User: Which surface of the target does this nanobody cover? The target is a bacterial type II toxin-antitoxin mRNA interferase of the RelE/StbE family.

Target: MKTRVSIAKKAEKSLNKIPKHILIQFDLWVEIIETDGLKSMQKVKGYRDHALKGERKGQRSSSLSKSWRVIYQLNEVTNQLTVEVLEVNHHEYKK

Starting nanobody: QVQLQESGGGLVQAGGSLRLSCAASGHTFRLYVMGWFRQAPGKEREFVGAINLDGGSTSYADSVKDRFTISRDNAKNTVYLEMNNLKPEDTAVYYCAARLVLRRVNMREEDVNYWGQGTQVTVSS

Folding the sequences together gives this model.
Amino acid sequence: MKTRVSIAKKAEKSLNKIPKHILIQFDLWVEIIETDGLKSMQKVKGYRDHALKGERKGQRSSSLSKSWRVIYQLNEVTNQLTVEVLEVNHHEYKK
Amino acid sequence: QVQLQESGGGLVQAGGSLRLSCAASGHTFRLYVMGWFRQAPGKEREFVGAINLDGGSTSYADSVKDRFTISRDNAKNTVYLEMNNLKPEDTAVYYCAARLVLRRVNMREEDVNYWGQGTQVTVSS
Repeated sequence: MKTRVSIAKKAEKSLNKIPKHILIQFDLWVEIIETDGLKSMQKVKGYRDHALKGERKGQRSSSLSKSWRVIYQLNEVTNQLTVEVLEVNHHEYKK
Repeated sequence: QVQLQESGGGLVQAGGSLRLSCAASGHTFRLYVMGWFRQAPGKEREFVGAINLDGGSTSYADSVKDRFTISRDNAKNTVYLEMNNLKPEDTAVYYCAARLVLRRVNMREEDVNYWGQGTQVTVSS
């Protein structure tokens, strides 16, 4: 089964202004998923990949950095798992 | 992490043809709108053309329309610029450009995420 990353139209706005160092991390995140599979990405502890709840039920989050997250969902079409990116958000975290 | 390397530039007589290639490294090439820009001596870098992710849409600057054709091969991570009926004013350094998911193929210089190193095209009279 081939795993593929796609980008939803609504995610395009959030991608327009992401910093270059985050774009590099996003490219790496995609590469791991498409080369090694979703589960391999989820085993990378720095990504802190987890399912979301409430209004975002059915969506997942991975951390690209301390303050940047990719929000995605999973779709299966014709025996292909698609990781659909919904948002790439800056999350300002206060301690 | 996308690196772009242009090739195929050189010297050609007016009326001639050249094909430029841009090889992209990295696994994410298929998520990028690809484009070509050029910079003539003493001028600002200008848009030449762009092609969307699946090759279904292209856009060209008016000055090269009907003479230049952009294509891409996602299996080879390569974008091409076929240049026909070349004129001396086409003389420039040609740059490959990549932009992560851009809805429009009208790529502006400030939208570009990654640039190639450039390849010189010289069109003699």

Expert: It covers a mostly helical face, with a hydrophobic patch at target I7, L15, L23, F26 and V30, bordered by polar E12, N16, D27 and E34. Numbering is sequential along each chain, not an antibody scheme. All structures and outcomes here are computed predictions, untested by experiment.

User: The first step changes the binder with Y32K in CDR1, and R99T and Y114V in CDR3. Both tyrosines hydrogen-bond to target D27, and R99 to target N16. What happens?

Expert: The variant is expected to be a much weaker binder, with no reliable pose. Disturbing three polar anchors together may be too much.

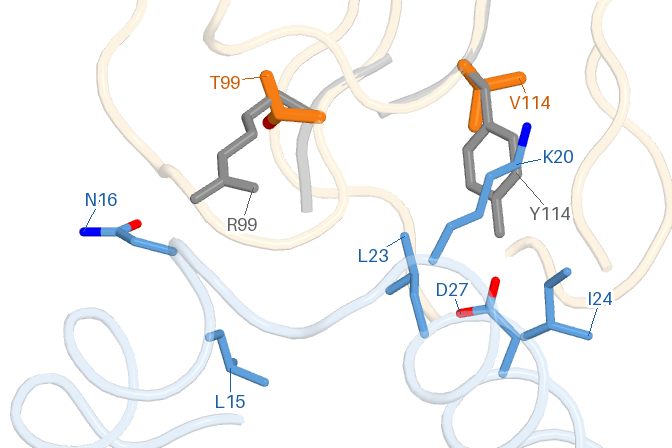
Y114V and R99T near target N16, L23 and D27, with old side chains gray, new ones orange and target residues blue. These views use one predicted model apiece and draw its polar contacts as dashes; the text goes by what most predictions agree on, which may be fewer bonds.

User: What about Y32H, V101Y and E110Q? Y32 bonds to target D27, V101 rests on target I7 and E12, and E110 has no steady partner.

Expert: This set is favored by the calculation and becomes the template, the design that later changes build on. H32 keeps the bond, Y101 also reaches target L15, and the backbones of Y101 and Q110 bond to target N16 and K20. The ring may fill the patch better, though no change is isolated.

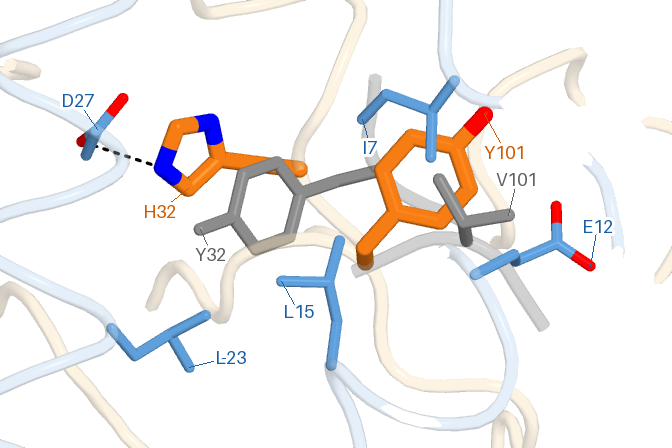
V101Y and Y32H beside target I7, E12, L15 and D27.

User: And Y101W, N113Q and Y114L? Y101 covers target I7, E12 and L15, N113 grazes target K20, L23 and I24, and Y114 bonds to target D27.

Expert: They are predicted to destabilize the complex greatly, leaving its pose uncertain. Leucine cannot supply that bond, and tryptophan may crowd position 101.

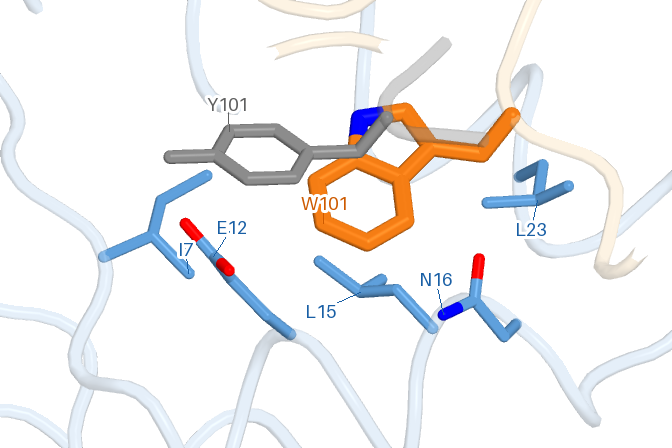
Y101W beside target I7, E12 and L15.

User: Suppose only that lightly touching N113 changes, as N113Y?

Expert: It is far inferior by the score, with no dependable pose. Perhaps a ring has no room there.

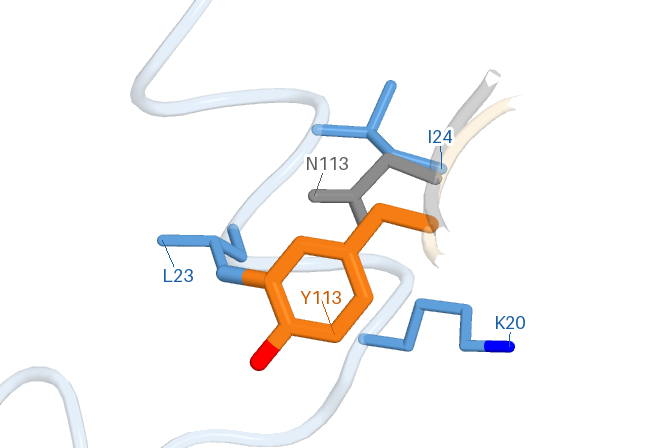
N113Y beside target K20, L23 and I24.

User: How do H32K, Y101V and L102Y fare? H32 bonds to target D27, Y101 lies on the patch, and L102 brushes target N16.

Expert: The calculation strongly disfavors them and finds no convincing pose. Valine shrinks the cover over the patch, but the starting design has it too, so the other changes probably contribute.

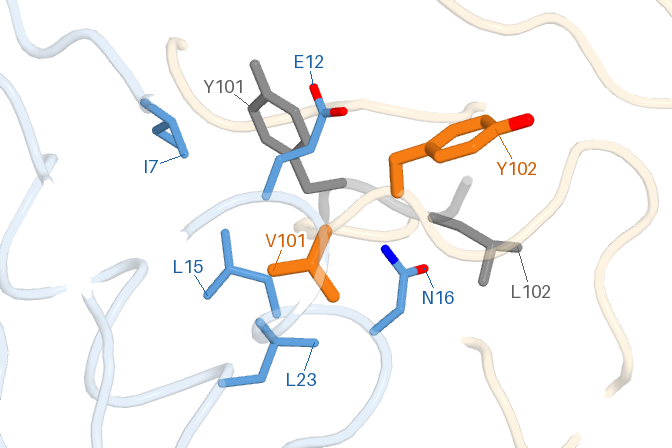
Y101V and L102Y near target I7, L15 and N16.

User: Consider H27N, R30K and R103T. Binder H27 bonds to target T35, R30 to target E34 and the V5 backbone, and R103 contacts target K13 and N16.

Expert: A far weaker binder is expected, and its placement is unresolved. Lysine keeps the charge but may not bridge two partners as arginine does; the blame could also lie elsewhere.

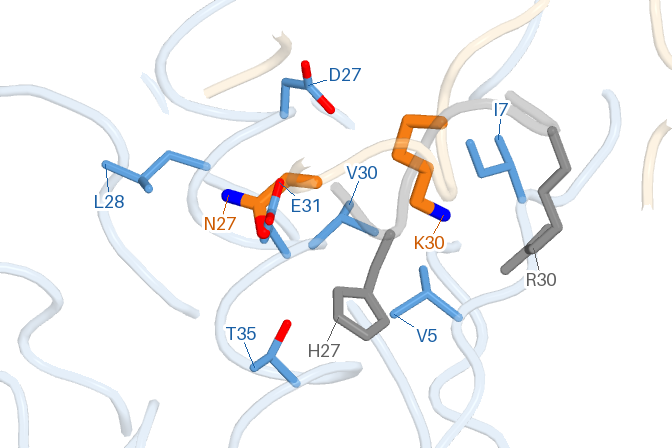
R30K and H27N near target V5, E31 and T35.

User: What does Y101K do alone, replacing the ring on target I7, E12 and L15?

Expert: It is predicted to destabilize the complex severely, and no clear pose emerges. Lysine could pair with target E12, but its charge probably suits the hydrophobic neighbors poorly.

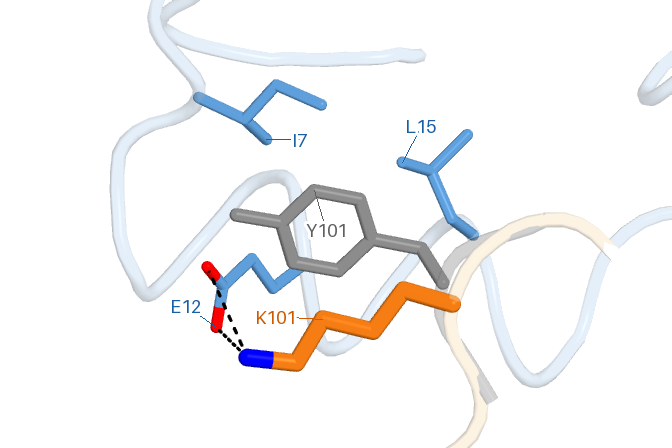
Y101K beside target I7, E12 and L15.

User: And G26S in CDR1, where glycine just skims target E31?

Expert: That is inferior by the score. Serine finds no steady partner, and binder H27 loses its bond to target T35, suggesting a disturbed loop.

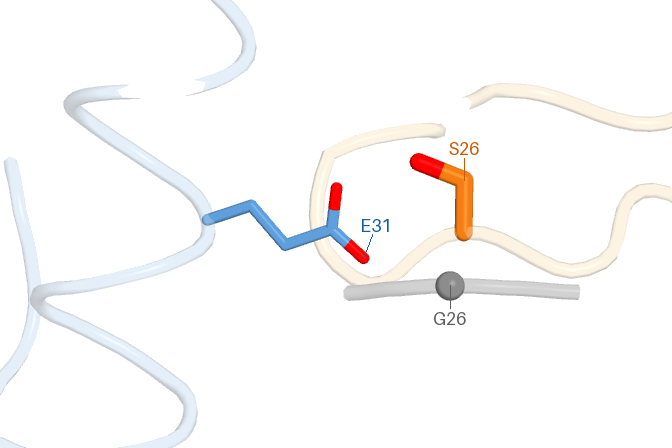
G26S near target E31.

User: R103D reverses a charge resting against target K13 and N16. How does it do?

Expert: It is predicted to stabilize the complex and joins the template. D103 keeps the backbone bond and packing with target N16 but leaves K13. Removing positive charge near the target's lysines plausibly eases repulsion.

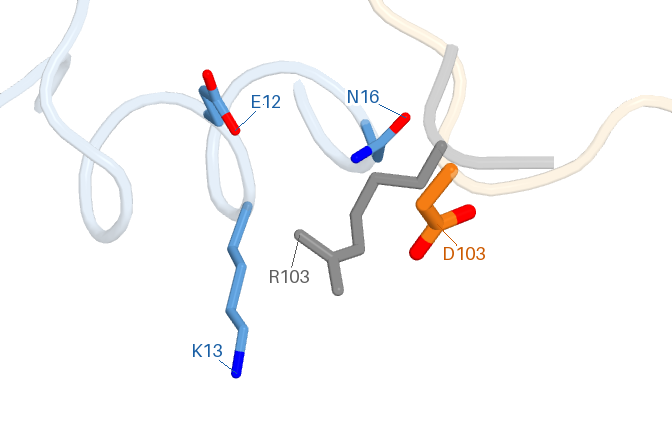
R103D beside target E12, K13 and N16.

User: What of L31P, H32Y and D103R? Binder L31 grazes target I7 and V30, H32 bonds to target D27, and D103 to target N16.

Expert: The combination is heavily disfavored by the calculation, with no trustworthy pose. Two changes restore earlier residues, so proline distorting CDR1 is a suspect, alongside the returning positive charge.

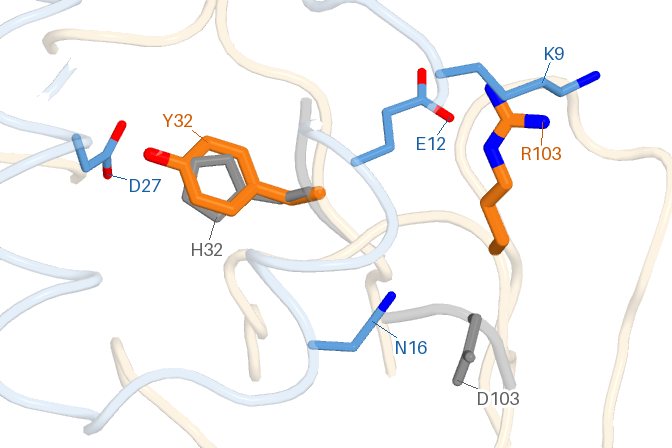
D103R and H32Y near target K9, E12, N16 and D27.

User: And L31F, H32R and D103N, replacing those same residues?

Expert: This variant is expected to bind much more weakly and cannot be placed with confidence. Larger side chains may crowd CDR1 while position 103 loses its charge.

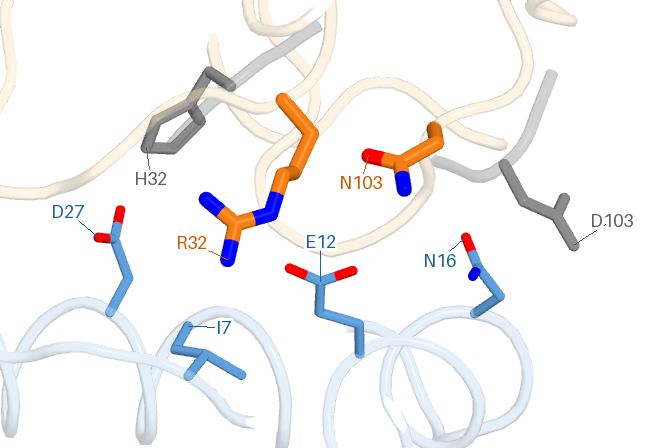
H32R and D103N near target I7, N16 and D27.

User: Take G26N, V112N and Y114W. G26 skims target E31, the V112 backbone bonds to target K20, and Y114 bonds to target D27.

Expert: The result is far superior by the score and becomes the template. The pose shifts: W114 lies across target K20, L23 and I24, while binder H27 gains contacts with target D27, V30 and E34. N26 only brushes the target, and N112 has no steady contact. Tryptophan's broad nonpolar face is a plausible contributor, but the three changes arrive together.

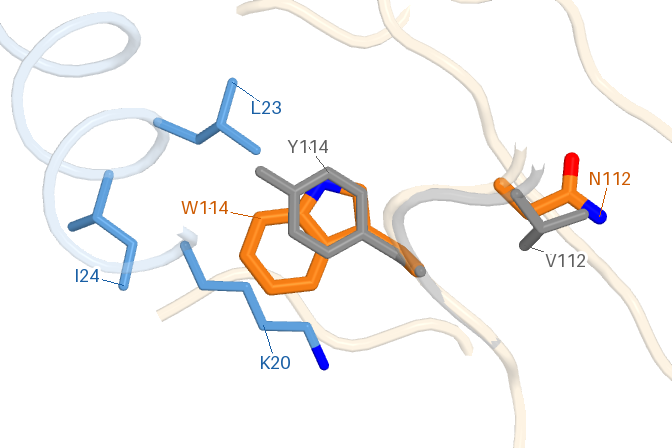
Y114W and V112N near target K20, L23 and I24.

User: Binder L31 now rests on target I7. What about L31F alone?

Expert: A much weaker binder is expected. F31 still meets target I7, but binder L100 loses that contact and D103 loses its hold on target K9 and E12. The ring seems to nudge CDR3 aside.

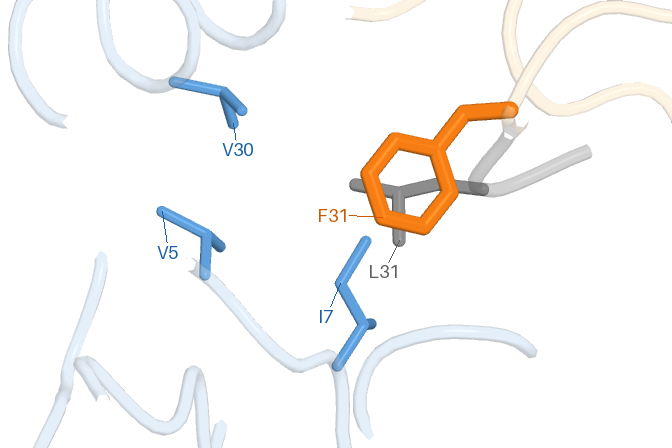
L31F beside target V5, I7 and V30.

User: And L100F, where leucine sits among target I7, L15 and F26?

Expert: The calculation disfavors it sharply. F100 contacts target L23 and F26 instead, the pose moves, and binder H27 loses several contacts. The ring apparently fits this setting less well than leucine.

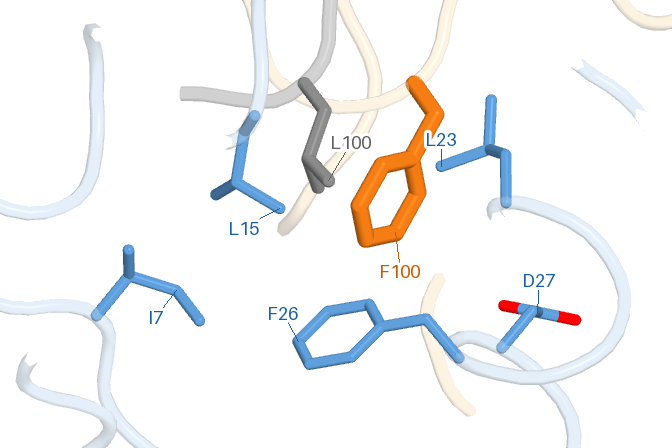
L100F among target I7, L15, L23 and F26.

User: R30V replaces the arginine that salt-bridges target E34 and bonds to the V5 backbone, close to the target's positive R4. The outcome?

Expert: It is predicted to destabilize the complex greatly, leaving no credible pose. Valine can make neither polar link, which evidently outweighs any relief from repulsion.

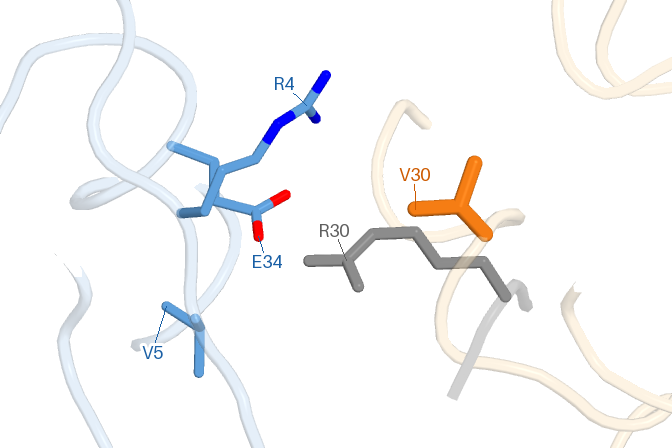
R30V beside target R4, V5 and E34.

User: What if L31F and L100F come with W114Y? The leucines share target I7, and W114 covers target K20, L23 and I24.

Expert: That is inferior by the score, though less so than either phenylalanine alone. F31 meets target I7, F100 retains target I7, L15 and F26, and Y114 bonds to target D27. The effects do not simply add, perhaps because the loops resettle.

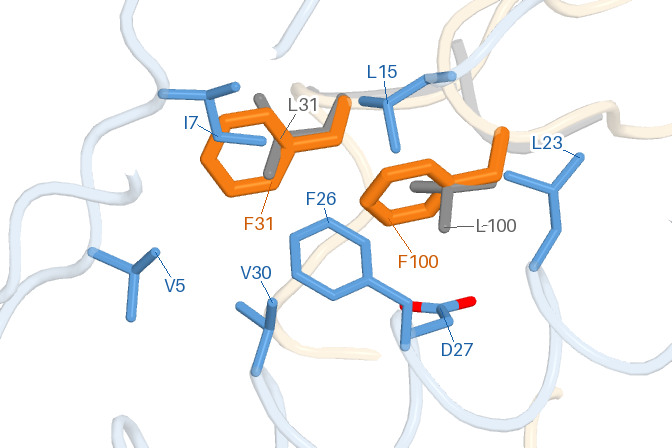
L100F and L31F near target I7, L15, F26 and V30.

User: How about N26G, L31F and W114Y? N26 brushes target D27, L31 contacts target I7, and W114 lies over target L23 and its neighbors.

Expert: This is expected to be a far weaker binder. F31 stays on target I7 and Y114 bonds to target D27, but the pose shifts and binder H27 and T28 lose their backbone bonds to that aspartate. Loosening CDR1 may account for part of the loss.

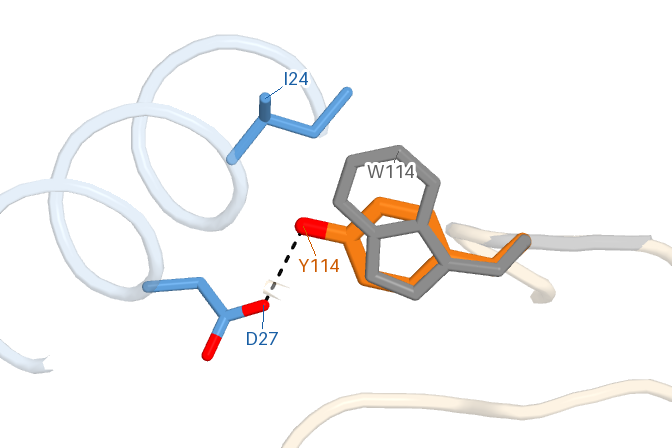
W114Y near target I24 and D27.

User: And W114Y by itself, replacing the ring on target K20, L23 and I24?

Expert: It is strongly disfavored by the calculation, with no settled pose. Tyrosine serves in earlier templates, so the need for tryptophan probably depends on the accompanying changes at 26 and 112.

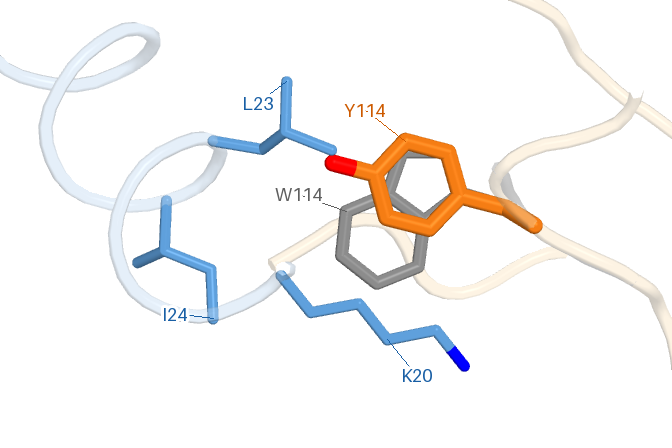
W114Y beside target K20, L23 and I24.

User: Which design comes out best, and what does this target want?

Expert: The best carries G26N, Y32H, V101Y, R103D, E110Q, V112N and Y114W. It is expected to be a much stronger binder than the start, with a confidently predicted interface.

Final nanobody: QVQLQESGGGLVQAGGSLRLSCAASNHTFRLHVMGWFRQAPGKEREFVGAINLDGGSTSYADSVKDRFTISRDNAKNTVYLEMNNLKPEDTAVYYCAARLYLDRVNMREQDNNWWGQGTQVTVSS

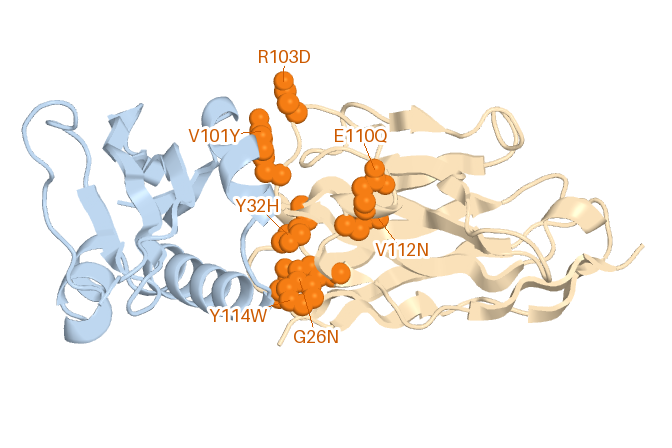
The whole final complex, with the target pale blue, the binder pale orange and side chains that differ from the start as orange spheres.

The predictions favor fitted hydrophobic cover: leucines at binder 31 and 100 and tyrosine at 101 over the patch around target I7, L15 and F26, with tryptophan at 114 over target K20, L23 and I24. Around the rim, they favor arginine at 30 for target E34 and the V5 backbone, and aspartate at 103, which in the final pose pairs with target K9. Binder H27 and T28 bond to target D27, R99 to target N16, and R104 to target E12, although these are not tested singly.

The predictions argue against phenylalanine at 31 or 100, lysine at 101, valine at 30, serine at 26, tyrosine at 113, and a return to tyrosine at 114 in this template. Lysine and arginine at 32 appear only in disfavored combinations, so their own effect remains uncertain.